# Designing a nanobody against a bacterial HTH merR-type domain-containing protein

Target sequence: MHESNSKLYYSIKEVSELTKLKPYVLRYWESEFPSLKPSKNRAGNRTYKQNDISVIFNIKKLLYDKKFTIKGAIEELKNASHEHSRVREVEERDKSVLHEVRNELNNILNELNRH

Starting nanobody, numbered sequentially rather than by an antibody scheme: QVQLQESGGGLVQAGSSLRLACAATGSTSDLKVMGWYRQAPGKQRGMVAIILKNGIIDYADSVKGRFTISRDNAKNTVYLQMNSLKPEDTATYYCHANKNVLPPEYFPGDNYWGQGTQVTVSS

This is the structural model for those sequences.
């Protein structure tokens, strides 16, 4: 887990220092990992946001700590993205159900009070 | 296995040029990285230039604008053109090849090194 700071944009050199990865490794991962797409400024220099840095640390964990191949790490990141989407979709459905249940209880209370 | 054979080192005067070559033989089809590292006496071995199979190139700051790395994929050979040489460039230059892009310490069995060639730049 990297330490957060208030900076909005990071250069490739700053990211290299934060992640302990050489700039050519960062550029290579960009070419290999669909989930790593930092913006480029008008001069063509990469600008990284916090989300980009988080993705880089996730890739590093998969390759270094969990010993995934690059292909395996790409697939693992895709599977993790799908699981997060499924969890969020379930949470939104649960909130909708709770709202509907609350409305139905209020309707029942209104009916009871008329009598 | 991969074997690396360097050539082109020597003794030159400051301001001169040298061209290093490194031929790779053996199981070379999956080499993703080739490049050059150097080590001066009393210093740690450091990256000079690398070139990836997909065309990504990187240089150490100290050699940018003076050194040019190139790769001949048909010959599995990497070249380092060293211009405007300085006494600080004096070192043993090692050819490096890797089947992975990660630094050498993470996949030691996929790293290959040449025996080194001496470059000496006199003032």
């Amino acid at each position: 887990m990297h330490e957060s700071n208030s900076k909005l944009y990071y250069s490739i050199k700053e990211v290299s220092e934060l992640t302990k990865l050489k700039p050519y490794v960062l550029r290579y991962w960009e070419s290999e990992f669909p989930s790593l797409k930092p913006s480029k400024n008008r001069a063509g220099n990469r600008t990284y946001k916090q989300n980009d840095i988080s993705v880089i640390f996730n890739i590093k964990k998969l390759l270094y700590d969990k010993k995934f191949t690059i292909k395996g790490a790409i697939e693992e990141l895709k599977n993790a993205s799908h699981e997060h989407s499924r969890v969020r979709e379930v949470e939104e459905r649960d909130k909708s159900v709770l709202h509907e249940v609350r409305n139905e209880l209020n309707n029942i209370l209104n009916e009871l009070n008329r009598h | 296995q991969v074997q690396l054979q360097e050539s082109g080192g020597g003794l030159v005067q400051a301001g001169s040029s040298l061209r290093l070559a490194c031929a790779a033989t053996g199981s070379t089809s999956d080499l993703k990285v080739m490049g050059w590292y150097r080590q001066a006496p009393g210093k740690q071995r450091g990256m000079v230039a690398i070139i990836l199979k997909n065309g990504i190139i990187d240089y150490a700051d100290s050699v940018k604008g003076r050194f040019t790395i190139s790769r001949d994929n048909a010959k599995n050979t990497v070249y380092l053109q060293m211009n405007s040489l300085k006494p600080e460039d004096t070192a043993t230059y090692y050819c490096h090849a890797n089947k992975n892009v990660l630094p050498p310490e993470y996949f030691p069995g996929d790293n290959y090194w040449g025996q080194g060639t001496q470059v000496t730049v006199s003032s």

All structures and binding changes here are computational predictions, not measurements.

## Variant 1

Suppose Y to E at position 106 is introduced into the binder's CDR3. What happens to binding? Probably little, so the starting design remains the reference. Y106 rests against the target's Y64, whereas E106 only grazes the target's K20. The binder's F107 moves onto Y64, which may make up for the lost ring.

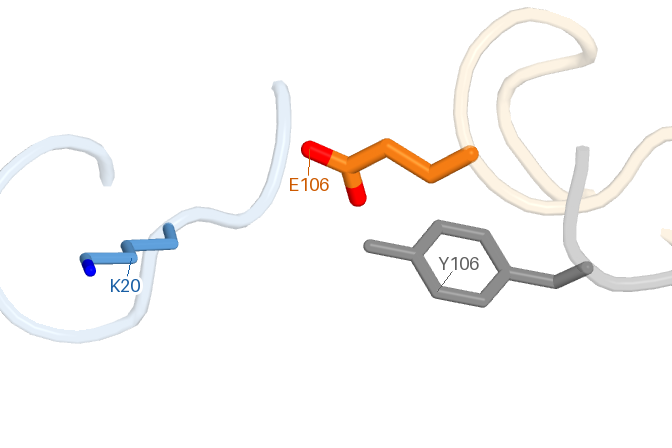
Y to E at position 106 near the target's K20, with the old binder laid onto the new pose, the old side chain gray, the new one orange and target residues blue. In every panel, a dashed line is a polar contact in that particular model; the text counts only contacts that most of the models share.

## Variant 2

Does Y to S at position 106 improve the fit with the target? No, predicted binding is about the same, and the reference stays. The small serine hardly reaches the target's Y64, suggesting that the tyrosine's contact contributes little here.

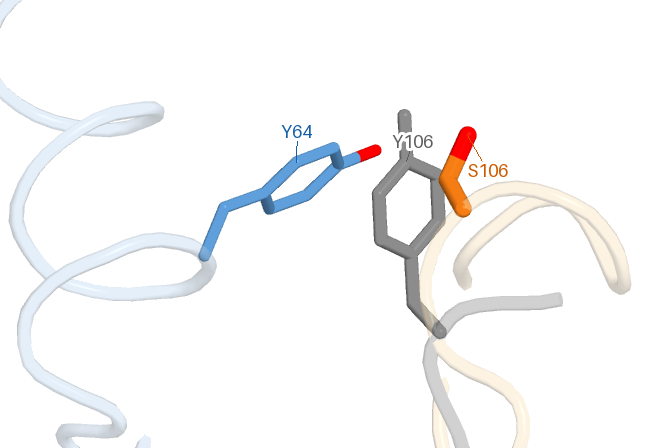
Y to S at position 106, with the target's Y64.

## Variant 3

Is D to W at position 58, in CDR2, a neutral change? No, it is predicted to be detrimental and is dropped. The binder's D58 lies against the target's Y24, but the tryptophan variant cannot be placed reliably. Added bulk or the lost negative charge could be responsible.

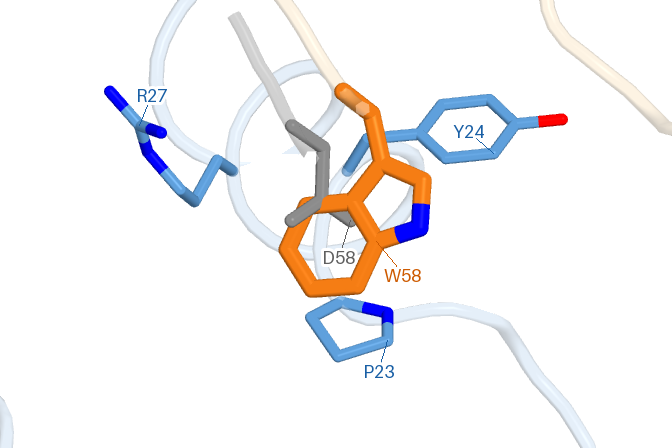
D to W at position 58, with the target's P23, Y24 and R27.

## Variant 4

How does P to D at position 103, in CDR3, alter the interaction? It is predicted to strengthen it, and this variant becomes the reference. Proline only brushes the target's V25 and Y64, while aspartate forms a salt bridge with the target's K22. The binder's F107 also settles against Y64. Pairing opposite charges is the likely source of the gain.

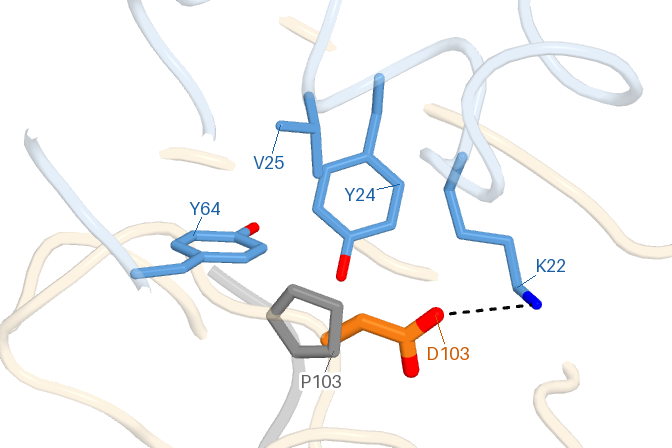
P to D at position 103, with the target's K22, Y24, V25 and Y64.

## Variant 5

True or false: D to I at position 58, together with F to W at position 107, favors binding. False; predicted binding is much weaker, and neither change is kept. In the reference, D58 meets the target's Y24 and F107 its Y64. The variant has no dependable placement, and this pairing cannot show which change is to blame.

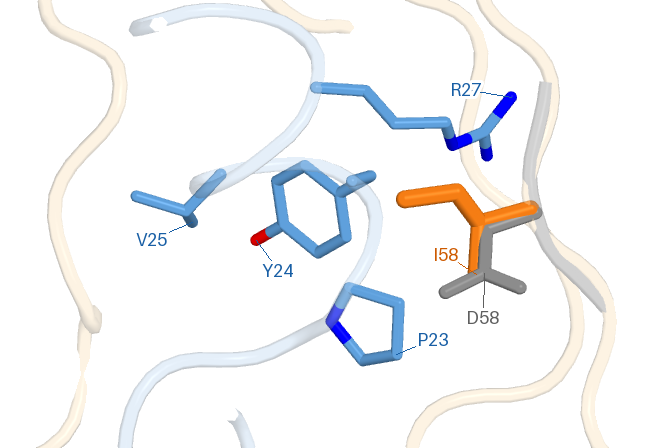
D to I at position 58, laid onto the earlier design's pose, with the target's P23, Y24, V25 and R27.

## Variant 6

Consider L to V at position 52, in CDR2, with Y to H at position 106. Do they raise, lower or preserve binding? They roughly preserve it in the model, so the reference stands.

The shorter V52 keeps the target's Y28 but loses its Y24, while H106 leans on the target's Y64 instead of skimming K20. The binder's V101 also leaves the target's V25, and D103 loses its salt bridge. Gains and losses may offset one another.

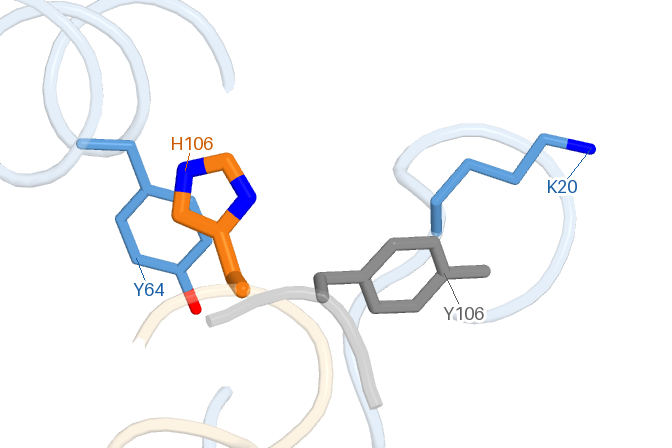
Y to H at position 106, with the target's K20 and Y64.

## Variant 7

Suppose L to R at position 102 is introduced into CDR3. What happens to binding? It likely improves, and this variant becomes the reference. Leucine sits against the target's Y64, whereas R102 hydrogen-bonds through its own backbone to the target's Y24. That bond needs no arginine side chain, so the benefit may come indirectly from a shift in the loop.

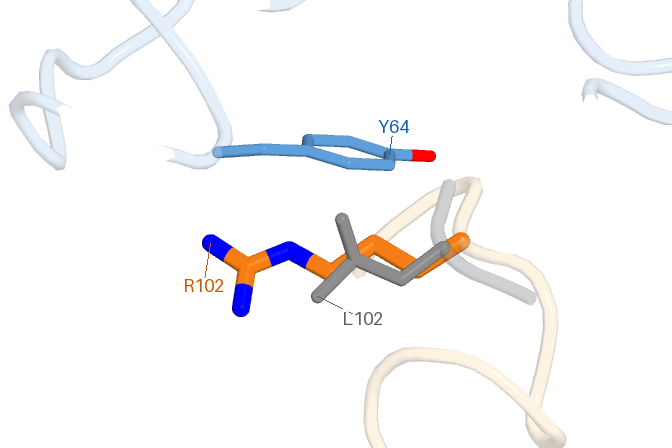
L to R at position 102, with the target's Y64.

## Variant 8

Does I to M at position 56, in CDR2, improve complementarity? No, predicted binding worsens, and isoleucine stays. I56 fits against the target's Y24, R27 and Y28, but methionine misses Y24. The binder's L52 also leaves Y24, and the backbone of its I57 loses a hydrogen bond to R27.

In CDR3, R102 gains the target's Y64, and Y106 trades the target's K60 for K20. Branched isoleucine may brace CDR2 better than flexible methionine does.

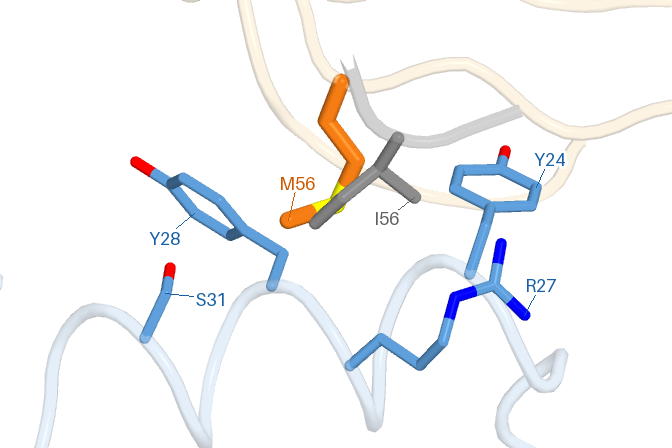
I to M at position 56, with the target's Y24, R27, Y28 and S31.

## Variant 9

Is I to G at position 50, in CDR2, neutral for binding? No, it is predicted to be highly detrimental and is discarded. I50 presses against the target's Y24, and with glycine no convincing complex emerges. Removing the side chain probably leaves a gap beside that ring and may loosen the binder's own strand.

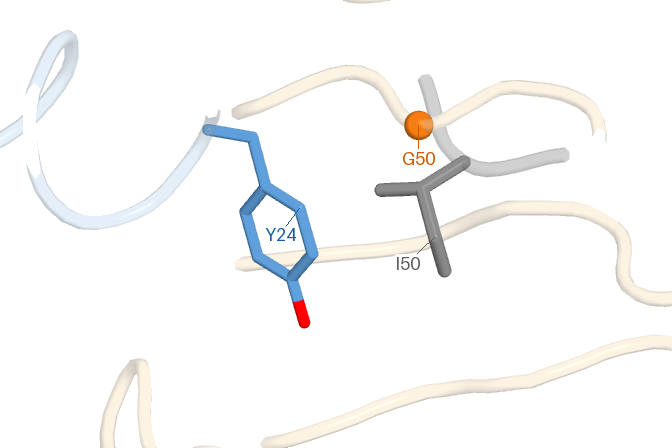
I to G at position 50, with the target's Y24.

## Variant 10

How does D to G at position 103 alter the interaction? It is expected to weaken it, so aspartate stays. Glycine gives up the packing and salt bridge with the target's K22 and only skims its Y24 and Y64. The binder's R102 gains Y64, while Y106 leaves the target's K60. Glycine, like the original proline, lacks the charge that appears useful here.

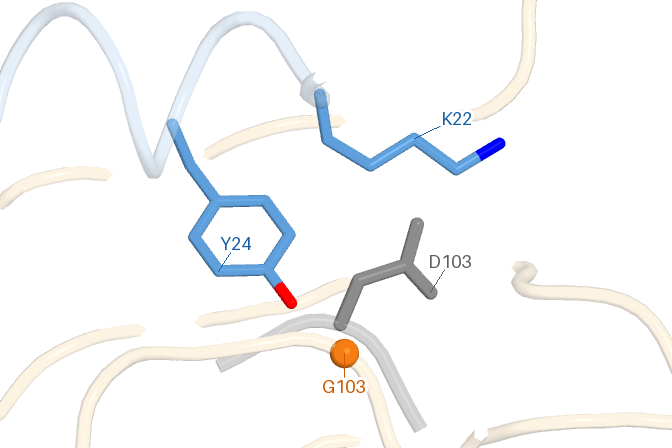
D to G at position 103, with the target's K22 and Y24.

## Variant 11

True or false: D to I at position 58, on its own, favors binding. False; predicted binding falls sharply, and the reference holds. D58 adjoins the target's Y24, but the isoleucine variant finds no reliable position, so this change could account for variant 5 too. With both isoleucine and tryptophan disfavored, the site seems to prefer a small acidic group to a hydrophobic one.

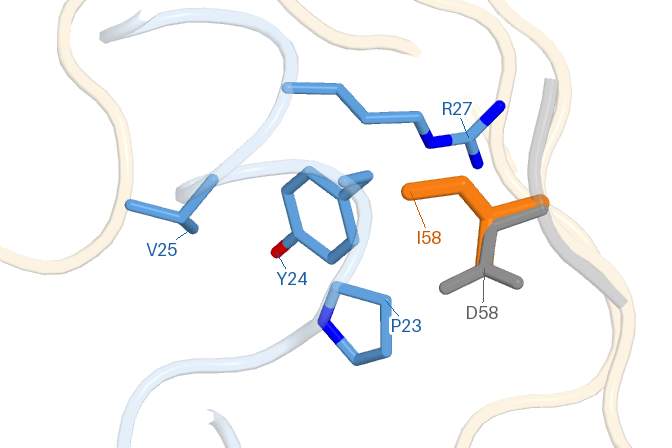
D to I at position 58, laid onto the earlier design's pose, with the target's P23, Y24, V25 and R27.

## Variant 12

Consider D to Y at position 103 with E to D at position 105, both in CDR3. Do they raise, lower or preserve binding? They lower it greatly in the model, and neither is kept. Both original residues form salt bridges with the target's K22. The changes remove one acid and shorten the other, which may explain why the binding arrangement becomes uncertain, though their effects cannot be separated here.

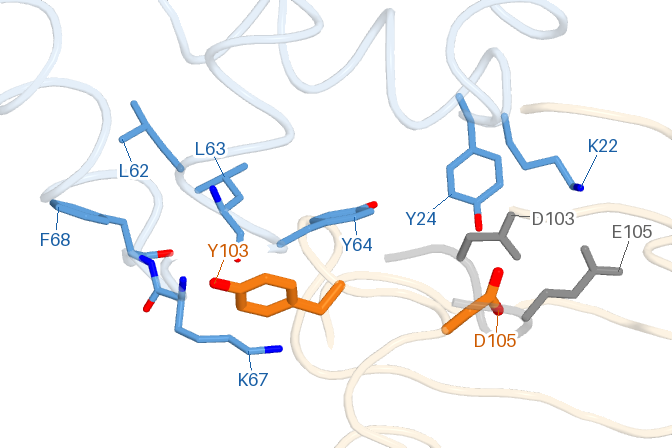
D to Y at position 103 and E to D at position 105, laid onto the earlier design's pose, with target residues including K22, Y24 and Y64.

## Variant 13

Suppose R to L at position 102 and D to Y at position 103 are introduced. What happens to binding? It probably weakens a great deal, and the reference stays. The reference uses these positions to bond with the target's Y24 and K22, but this variant has no trustworthy placement.

It differs from variant 4 only by tyrosine at 103, which points to that residue. Uncharged proline and glycine both allow a modelled complex, so bulk may add to the cost of losing the charge.

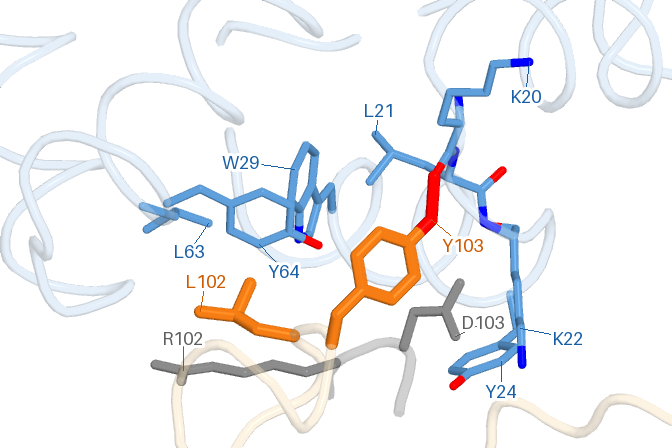
R to L at position 102 and D to Y at position 103, with target residues including K22, Y24 and Y64.

## Variant 14

Does V to W at position 101, with F to I at position 107, improve CDR3's fit? No, predicted binding is far worse, and both changes are dropped. V101 nestles among the target's Y24, V25 and Y28, while F107 meets its Y64. The variant cannot be positioned with confidence. Crowding at 101 or the missing ring at 107 could each contribute.

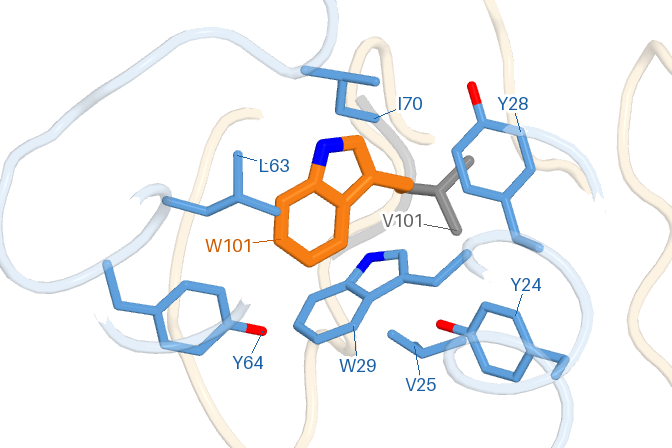
V to W at position 101, with target residues including Y24, V25, Y28 and W29.

## Variant 15

Is E to D at position 105, alone, a neutral change? Yes, it is predicted to be roughly neutral, and the reference keeps glutamate. The shorter aspartate loses the salt bridge with the target's K22 and makes no lasting contact, while the binder's framework residue M47 comes against K22. This bridge seems dispensable, further implicating Y103 in variant 12.

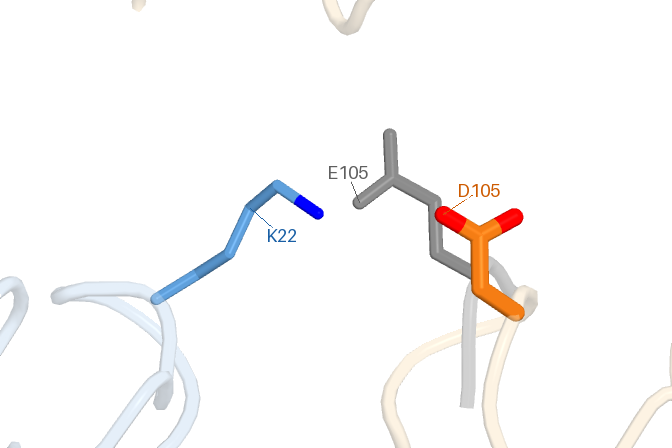
E to D at position 105, with the target's K22.

## Variant 16

How does V to I at position 101 alter the interaction? It is predicted to weaken it greatly, so valine stays. Isoleucine is just one carbon larger, yet no credible complex results. The space among the target's Y24, V25 and Y28 is probably very tight, which would also fit the tryptophan result in variant 14.

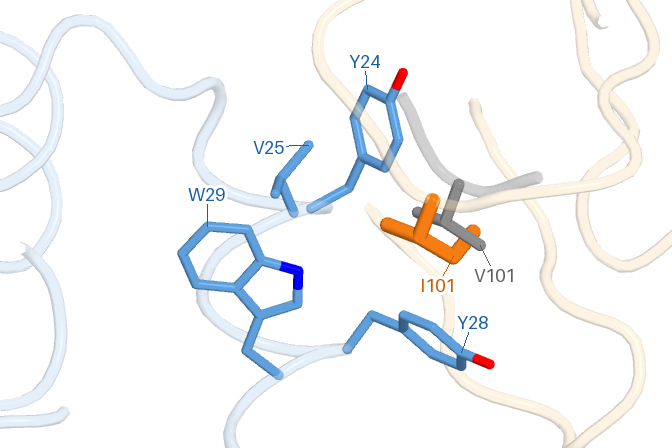
V to I at position 101, with the target's Y24, V25, Y28 and W29.

## Variant 17

True or false: V to K at position 33, in CDR1, together with Y to E at position 106, favors binding. True in the model, and this variant becomes the reference.

V33 has no stable contact, but the longer K33 reaches the target's Y24. Y106 lies against the target's K60 and Y64, hydrogen-bonding to K60. E106 instead sits against the target's L21 and hydrogen-bonds to Y64 and the backbone of K22. The binder's D103 adds packing and a hydrogen bond with Y24, and R102 meets Y64, although I56 leaves Y24 and V101 leaves V25.

Glutamate at 106 makes little difference in variant 1, but the surrounding loop now differs, so neither change can take sole credit.

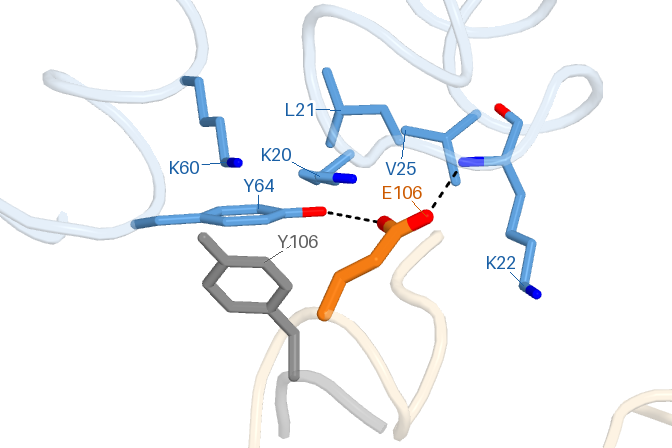
Y to E at position 106, with target residues including L21, K22, K60 and Y64.

## Variant 18

Consider L to T at position 52 with E to L at position 106. Do they raise, lower or preserve binding? They lower predicted binding sharply, and neither is kept.

T52 retains the target's Y28 but loses its Y24. L106 rests on the target's Y64, without glutamate's hydrogen bonds or its contact with L21. The binder's D103 also lets go of Y24. New contacts, from the binder's N54 to the target's Y28 and S31 and from R102 to the backbone of the target's F68, do not appear to compensate. The lost polar network is a plausible cause, but so is placing polar threonine beside aromatic rings.

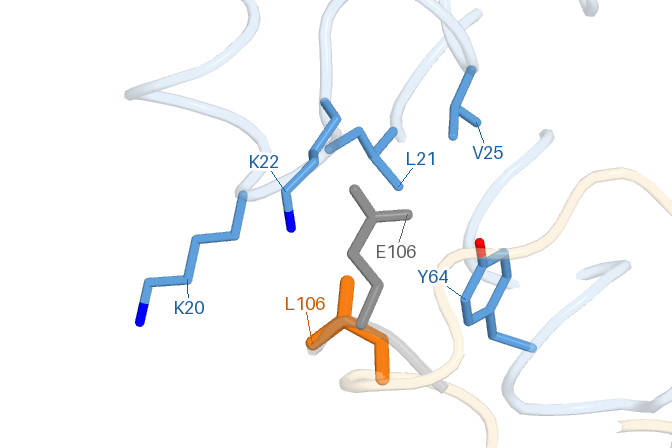
E to L at position 106, with target residues including L21, K22 and Y64.

## The resulting design and the target's preferences

The best design is variant 17, predicted to bind far better than the start and with a confidently modelled interface. It carries V to K at position 33, L to R at position 102, P to D at position 103 and Y to E at position 106.

Its sequence is: QVQLQESGGGLVQAGSSLRLACAATGSTSDLKKMGWYRQAPGKQRGMVAIILKNGIIDYADSVKGRFTISRDNAKNTVYLQMNSLKPEDTATYYCHANKNVRDPEEFPGDNYWGQGTQVTVSS

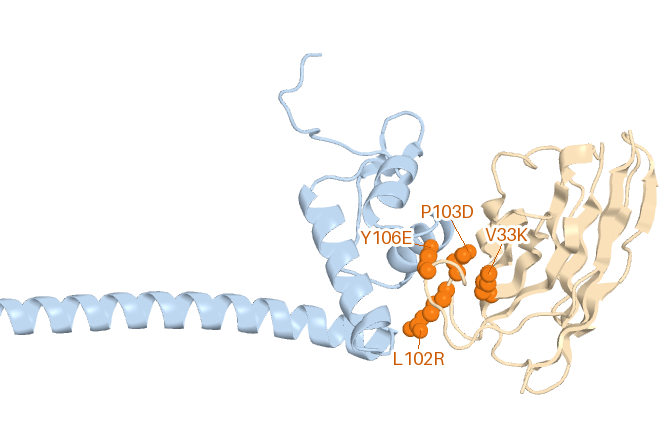
The whole final complex, with the target pale blue, the binder pale orange and side chains that differ from the start as orange spheres.

The predictions favor close packing around the target's helical Y24 and Y28, using the binder's I50, L52, I56 and especially the compact V101, with K33 and M47 also meeting Y24. They favor aspartate at binder position 58, which in the final model touches Y24 and forms a salt bridge with the target's R27.

In CDR3, they favor an acid at 103 beside the target's K22, and arginine at 102, which ends up against the target's Y64 and hydrogen-bonded to its L63 backbone. Glutamate at 106 is favored in combination with K33. F107 covers the target's Y64 and K67, though its contribution is never isolated, and position 105 accepts either acid.

The predictions argue against enlarging binder position 101, stripping the side chain from 50, putting methionine at 56 or hydrophobic residues at 58, and replacing the acid at 103, particularly with a bulky ring.